The binder covers a largely helical surface of an IraD/Gp25-like domain-containing protein from Tessaracoccus, where hydrophobic side chains lie among charged ones. All structures and binding effects here are computed rather than measured, and may be mistaken.

Target: MSIVSRPAPAQPVRAPRQALSLAGAVVETILGRRPLHQLRPHLSGHAFLSLARYVEDPHLRRAAIRRVRSQMPTERAVEASVTLDLDGRALTCVLRLDVRRGAWRCTHLTVLTPLGAVAA

Starting nanobody: ELQLVESGGGLVQAGGSLTVSCAASGRTGILLVRGWSRQAPGKERELVAVIRYSGKTYYADTVKGRFTISRDNAKNTLYLQMNSLKPEDTAMYYCAAIAHDNGGKLYWGQGTQVTVSG

Numbering is sequential along each chain, not by antibody convention. Initially, binder L47, V50, Y58, I98, L106 and W108 gather around target F48 and L49. Binder R52 forms a salt bridge with target E56, and binder E44 forms another with target R100.

The first variant carries N102P, at a CDR3 asparagine with no lasting target contact. According to the prediction, the binder holds the target about as well as before. The proline only grazes target A117, and the starting design remains the current lead.

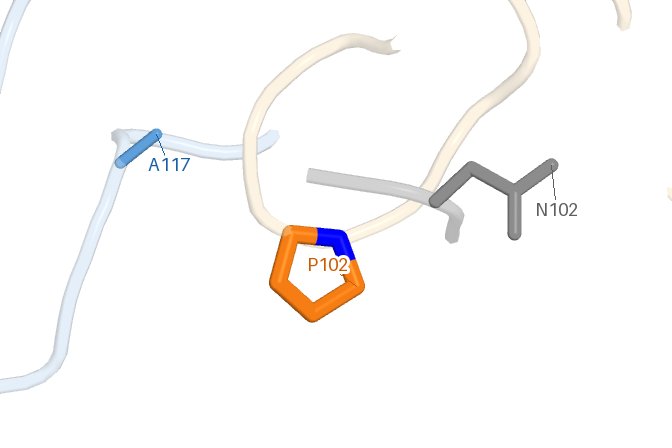
N102P near target A117, with the old binder overlaid on the new pose, the old side chain gray, the new one orange and the target blue. These views use one predicted model apiece and draw its polar contacts as dashes; the discussion ignores those that don't recur across predictions.

Next come T57I in CDR2 and I98V and H100A in CDR3. Of the old residues, only I98 steadily touches the target, at L49 and R53. Introducing the trio increases predicted affinity, and all three are kept. Binder V98 rests against target R53, A100 gains a backbone hydrogen bond to that arginine, and I57 makes no lasting contact. Binder L32 also meets target E56. The loops may sit more snugly, but no single swap can be credited.

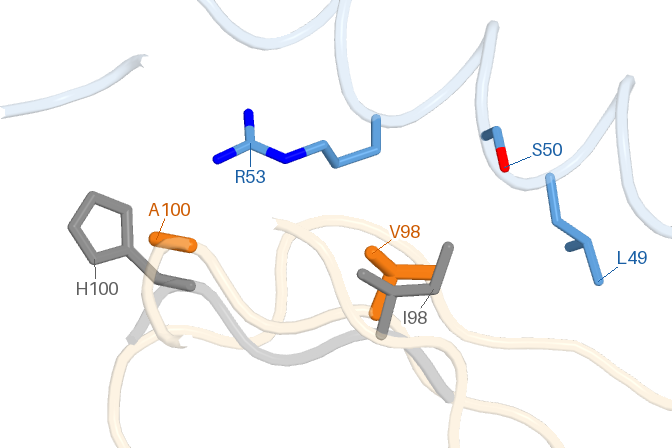
I98V and H100A beside target L49, S50 and R53.

A99E replaces a CDR3 alanine that brushes target R53. The swap is expected to lower binding sharply and is dropped. No reliable bound arrangement emerges, so contacts cannot explain the loss, though a long side chain may disturb the loop.

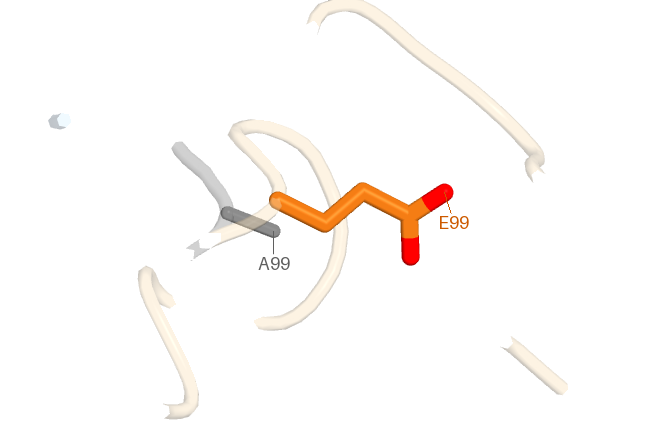
A99E, with no target residue close enough to draw.

N102P returns on the current lead, where the asparagine still lacks a steady partner. Its predicted effect on binding is now an improvement, and it is carried forward. A glancing contact with target T113 hardly explains this. Proline restricts the backbone, which perhaps helps only alongside the earlier swaps.

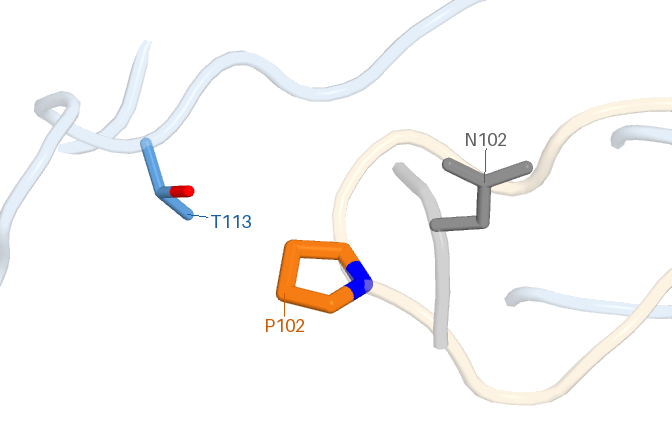
N102P near target T113, with the old binder overlaid on the new pose.

L106R changes a CDR3 leucine lying against target H46 and L49. According to the prediction, the binder becomes far worse at holding the target, so leucine stays. The arginine keeps target H46, which binder W108 now also touches, and hydrogen-bonds to target S50, but loses L49. The polar bond probably cannot repay the lost hydrophobic packing.

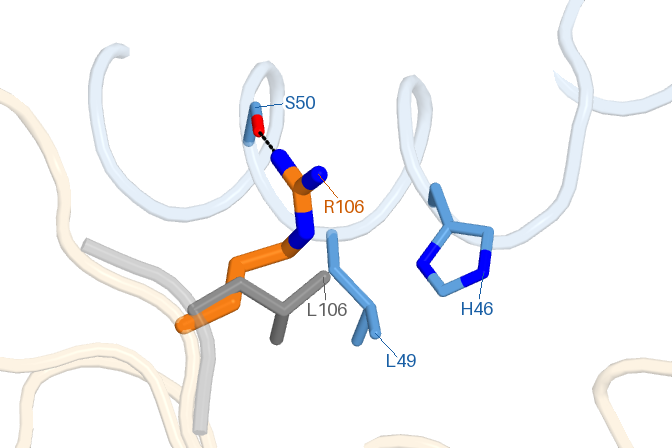
L106R beside target H46, L49 and S50.

V33F enlarges a CDR1 valine that sits against target A52 and R53. Introducing it greatly decreases computed affinity, and the binder cannot be placed with confidence. The ring likely needs more room than the helix leaves, and valine is retained.

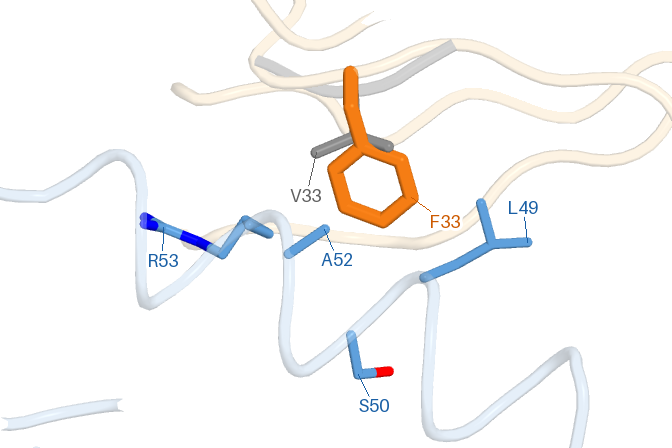
V33F overlaid on the earlier pose, beside target L49, A52 and R53.

Y58I replaces a CDR2 tyrosine that leans on target F48 in the current lead. The swap is expected to lower binding steeply and is set aside. No dependable complex results. A branched aliphatic side chain may be a poor substitute for ring-against-ring packing.

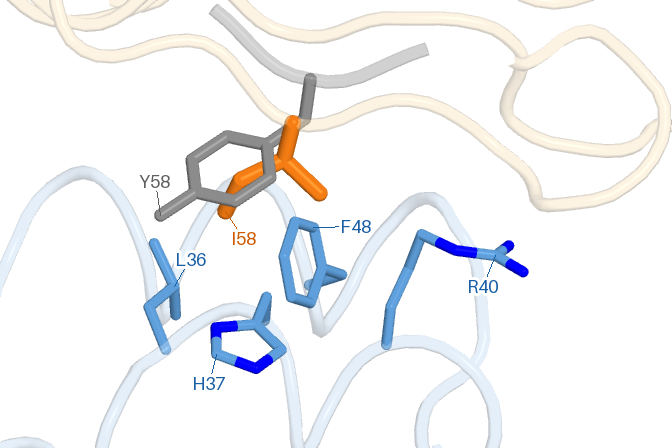
Y58I among target L36, H37, R40 and F48.

Another variant combines Y58W, D101W and G104F. Binder Y58 touches target F48, while in CDR3, D101 makes a backbone hydrogen bond to target R53 and G104 skims target R53 and Y54. The predicted effect on binding is a large reduction, leaving the placement uncertain and the lead unchanged. Three bulky rings may crowd the interface, but their effects cannot be separated.

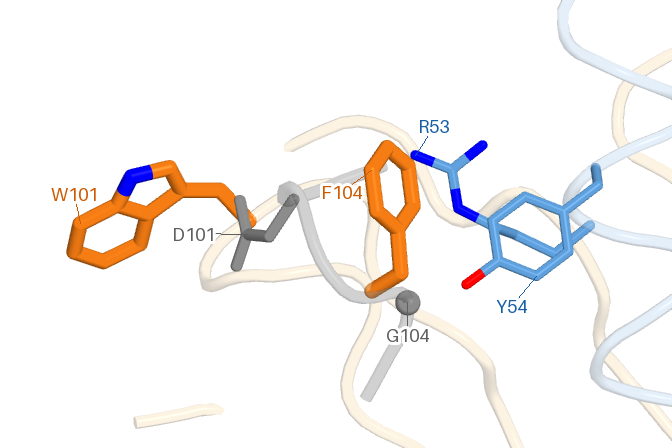
G104F and D101W overlaid on the earlier pose, beside target R53 and Y54.

A99Q puts a neutral amide in place of the alanine that brushes target R53. According to the prediction, the binder holds the target far less well, and the swap is discarded. As with glutamate, no clear binding geometry appears, suggesting that size matters here more than charge.

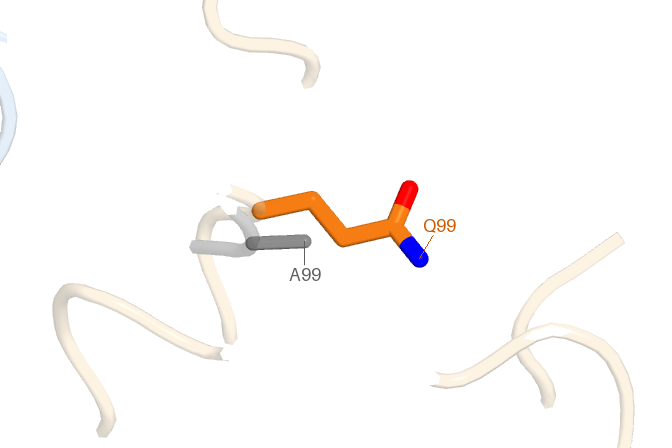
A99Q, with no target residue near enough to show.

Y58Q exchanges the ring resting on target F48 for a flexible polar side chain. Introducing it markedly decreases modelled affinity, so tyrosine remains. The complex is uncertain, but hydrogen-bonding ability alone seems unable to replace tyrosine's broad face.

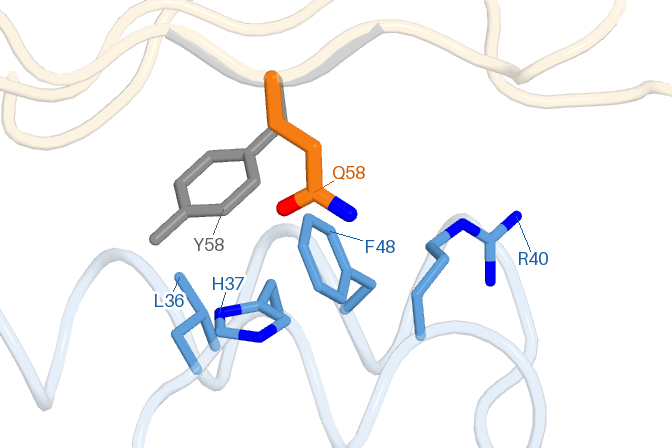
Y58Q overlaid on the earlier pose, among target L36, H37, R40 and F48.

Y53D, A96L and V98G arrive together. Binder Y53 in CDR2 makes a backbone hydrogen bond to target E56. In CDR3, A96 grazes target L49, and V98 now lies against both target L49 and R53. The combination is expected to lower binding severely and is dropped. No trustworthy placement emerges. Repulsion from target E56, crowding by leucine and lost valine packing are all plausible causes.

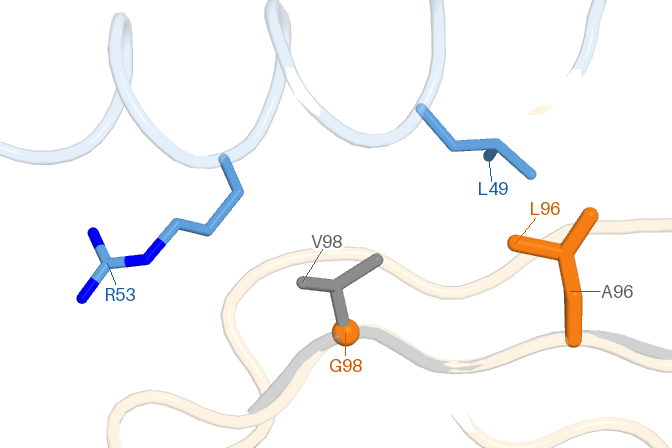
V98G and A96L overlaid on the earlier pose, beside target L49 and R53.

A96L is then tried alone, at the alanine grazing target L49. Its predicted effect on binding, judged against the current lead, is a large reduction, and alanine stays. The bound arrangement is again unclear. This swap is damaging even without the other two, probably because space is tight.

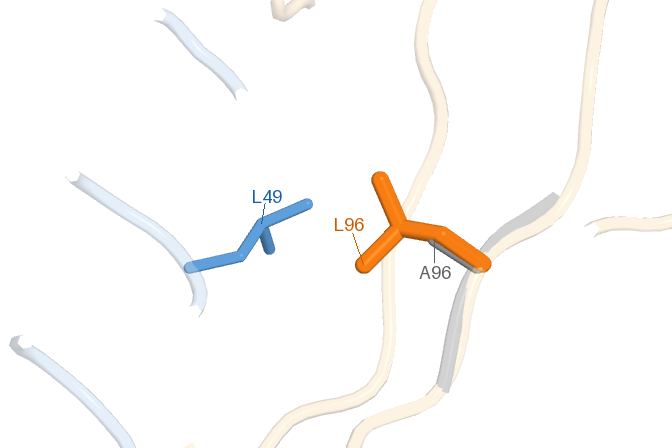
A96L overlaid on the earlier pose, next to target L49.

V50I adds one carbon to a CDR2 valine nestled against target F48 and L49. According to the prediction, the binder's hold becomes far weaker, so valine is kept. Isoleucine retains target F48 but loses L49, and binder G103 loses its backbone hydrogen bond to target Y54. Even this little extra bulk may shift the binder enough to affect another loop.

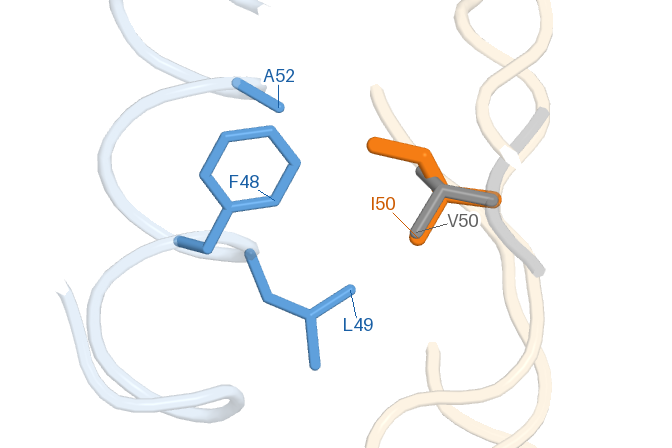
V50I beside target F48, L49 and A52.

A99P revisits the alanine that lightly touches target R53. Introducing proline increases predicted affinity, and this variant becomes the current lead. The contact stays just as faint, so it does not explain the gain. Unlike the longer glutamate and glutamine, compact proline may fit the space while steadying CDR3.

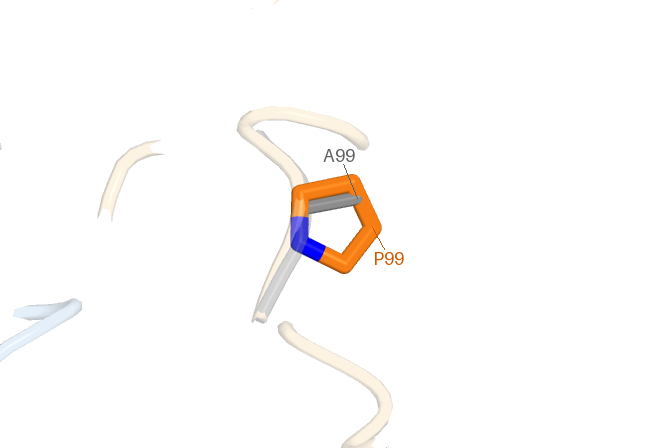
A99P, with no target residue within drawing range.

V33L lengthens the valine facing target A52 and R53. The swap is expected to lower binding greatly and is not kept. As with phenylalanine, no convincing complex forms, which suggests a space suited to a small side chain.

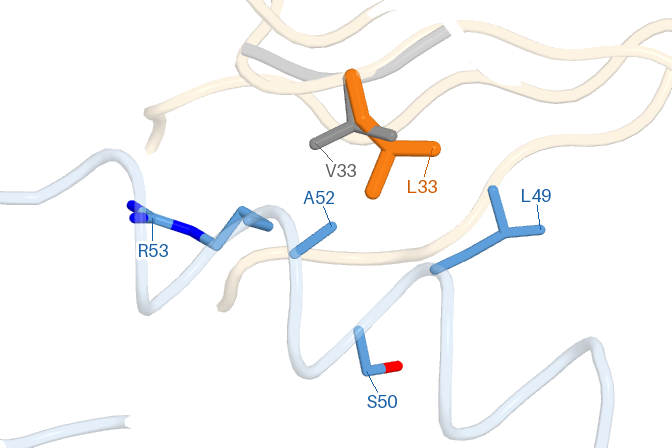
V33L overlaid on the earlier pose, beside target L49, A52 and R53.

A96W, G104D and L106Q all alter CDR3. The alanine grazes target L49, the glycine skims target R53 and Y54, and the leucine covers target H46 and L49. The computed effect on binding is a large reduction, and the lead stands. The placement is unreliable and no swap is isolated, but bulk at binder position 96 and polarity at 106 both echo earlier losses.

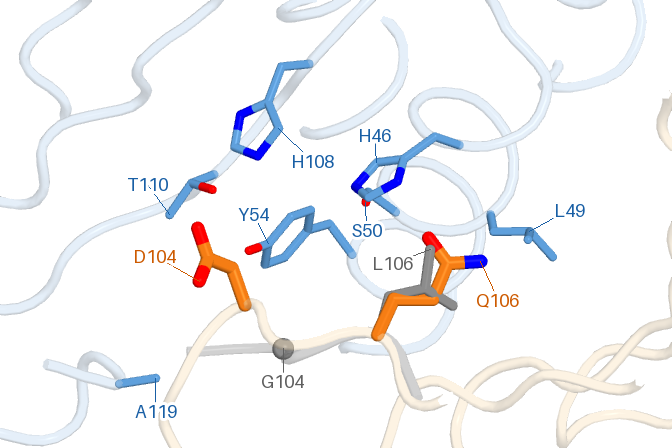
G104D and L106Q overlaid on the earlier pose, near target H46, L49, S50 and Y54.

Y58H, P102S and L106I follow. In the current lead, binder Y58 lies against target R40 and F48 and hydrogen-bonds to that arginine. Binder P102 has no steady partner, and L106 touches target H46 and L49. According to the prediction, the variant is far worse at holding the target, and it is set aside. Histidine meets target L36, H37 and F48 but loses R40, serine finds no partner, and isoleucine keeps leucine's contacts. Binder D101 also loses its backbone hydrogen bond to target R53. The lost bonds or a looser loop could be responsible.

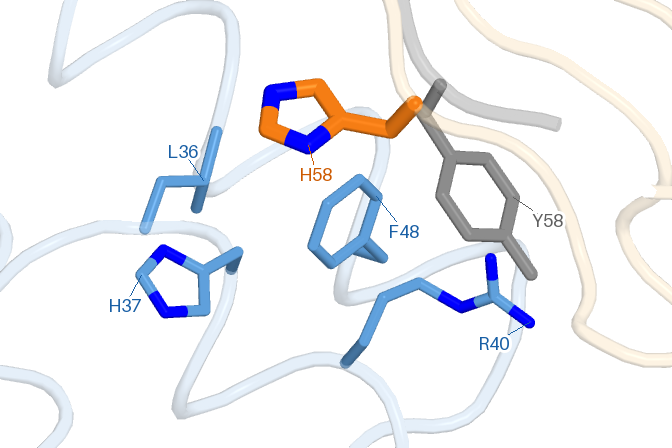
Y58H among target L36, H37, R40 and F48.

S54K, A100W and G103F change residues that make backbone hydrogen bonds to target E56, R53 and Y54, respectively. The CDR2 serine also bonds to target E56 through its side chain. Introducing these swaps sharply decreases predicted affinity, and none is kept. With no reliable complex the cause is uncertain, but larger side chains may prevent the close approach those bonds need.

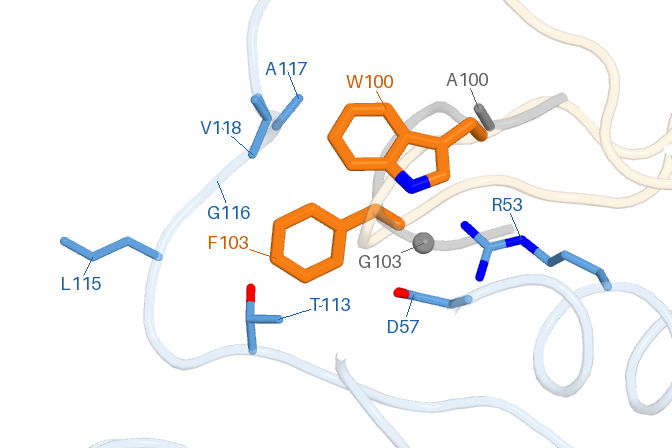
G103F and A100W near target R53, D57, T113 and L115.

The best design overall carries T57I, I98V, A99P, H100A and N102P, and is predicted to bind far better than the start.

Its sequence: ELQLVESGGGLVQAGGSLTVSCAASGRTGILLVRGWSRQAPGKERELVAVIRYSGKIYYADTVKGRFTISRDNAKNTLYLQMNSLKPEDTAMYYCAAVPADPGGKLYWGQGTQVTVSG

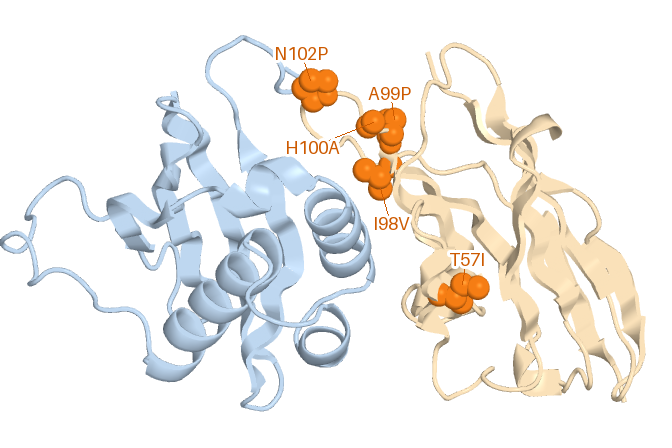
The final complex, with the target pale blue, the binder pale orange and side chains that differ from the start as orange spheres.

For this target, the predictions favor a closely fitted hydrophobic cover over its F48 and L49, supplied by binder L47, V50, Y58, V98, L106 and W108, with binder V33 against target A52 and R53. Among the binder residues tried, they prefer valine at 33 and 50, tyrosine at 58, alanine at 96 and leucine at 106.

Around that core, the favored design engages target E56 through binder L32, R52, Y53 and S54, and pairs binder E44 with target R100, although neither salt bridge is tested by a swap. Its CDR3 has prolines at 99 and 102, the latter helping only after other changes, and makes backbone hydrogen bonds to target R53 and Y54 through binder A100, D101 and G103. The predictions argue against extra bulk at binder positions 33, 50 and 96, long polar side chains at 99 and 106, and replacing Y58.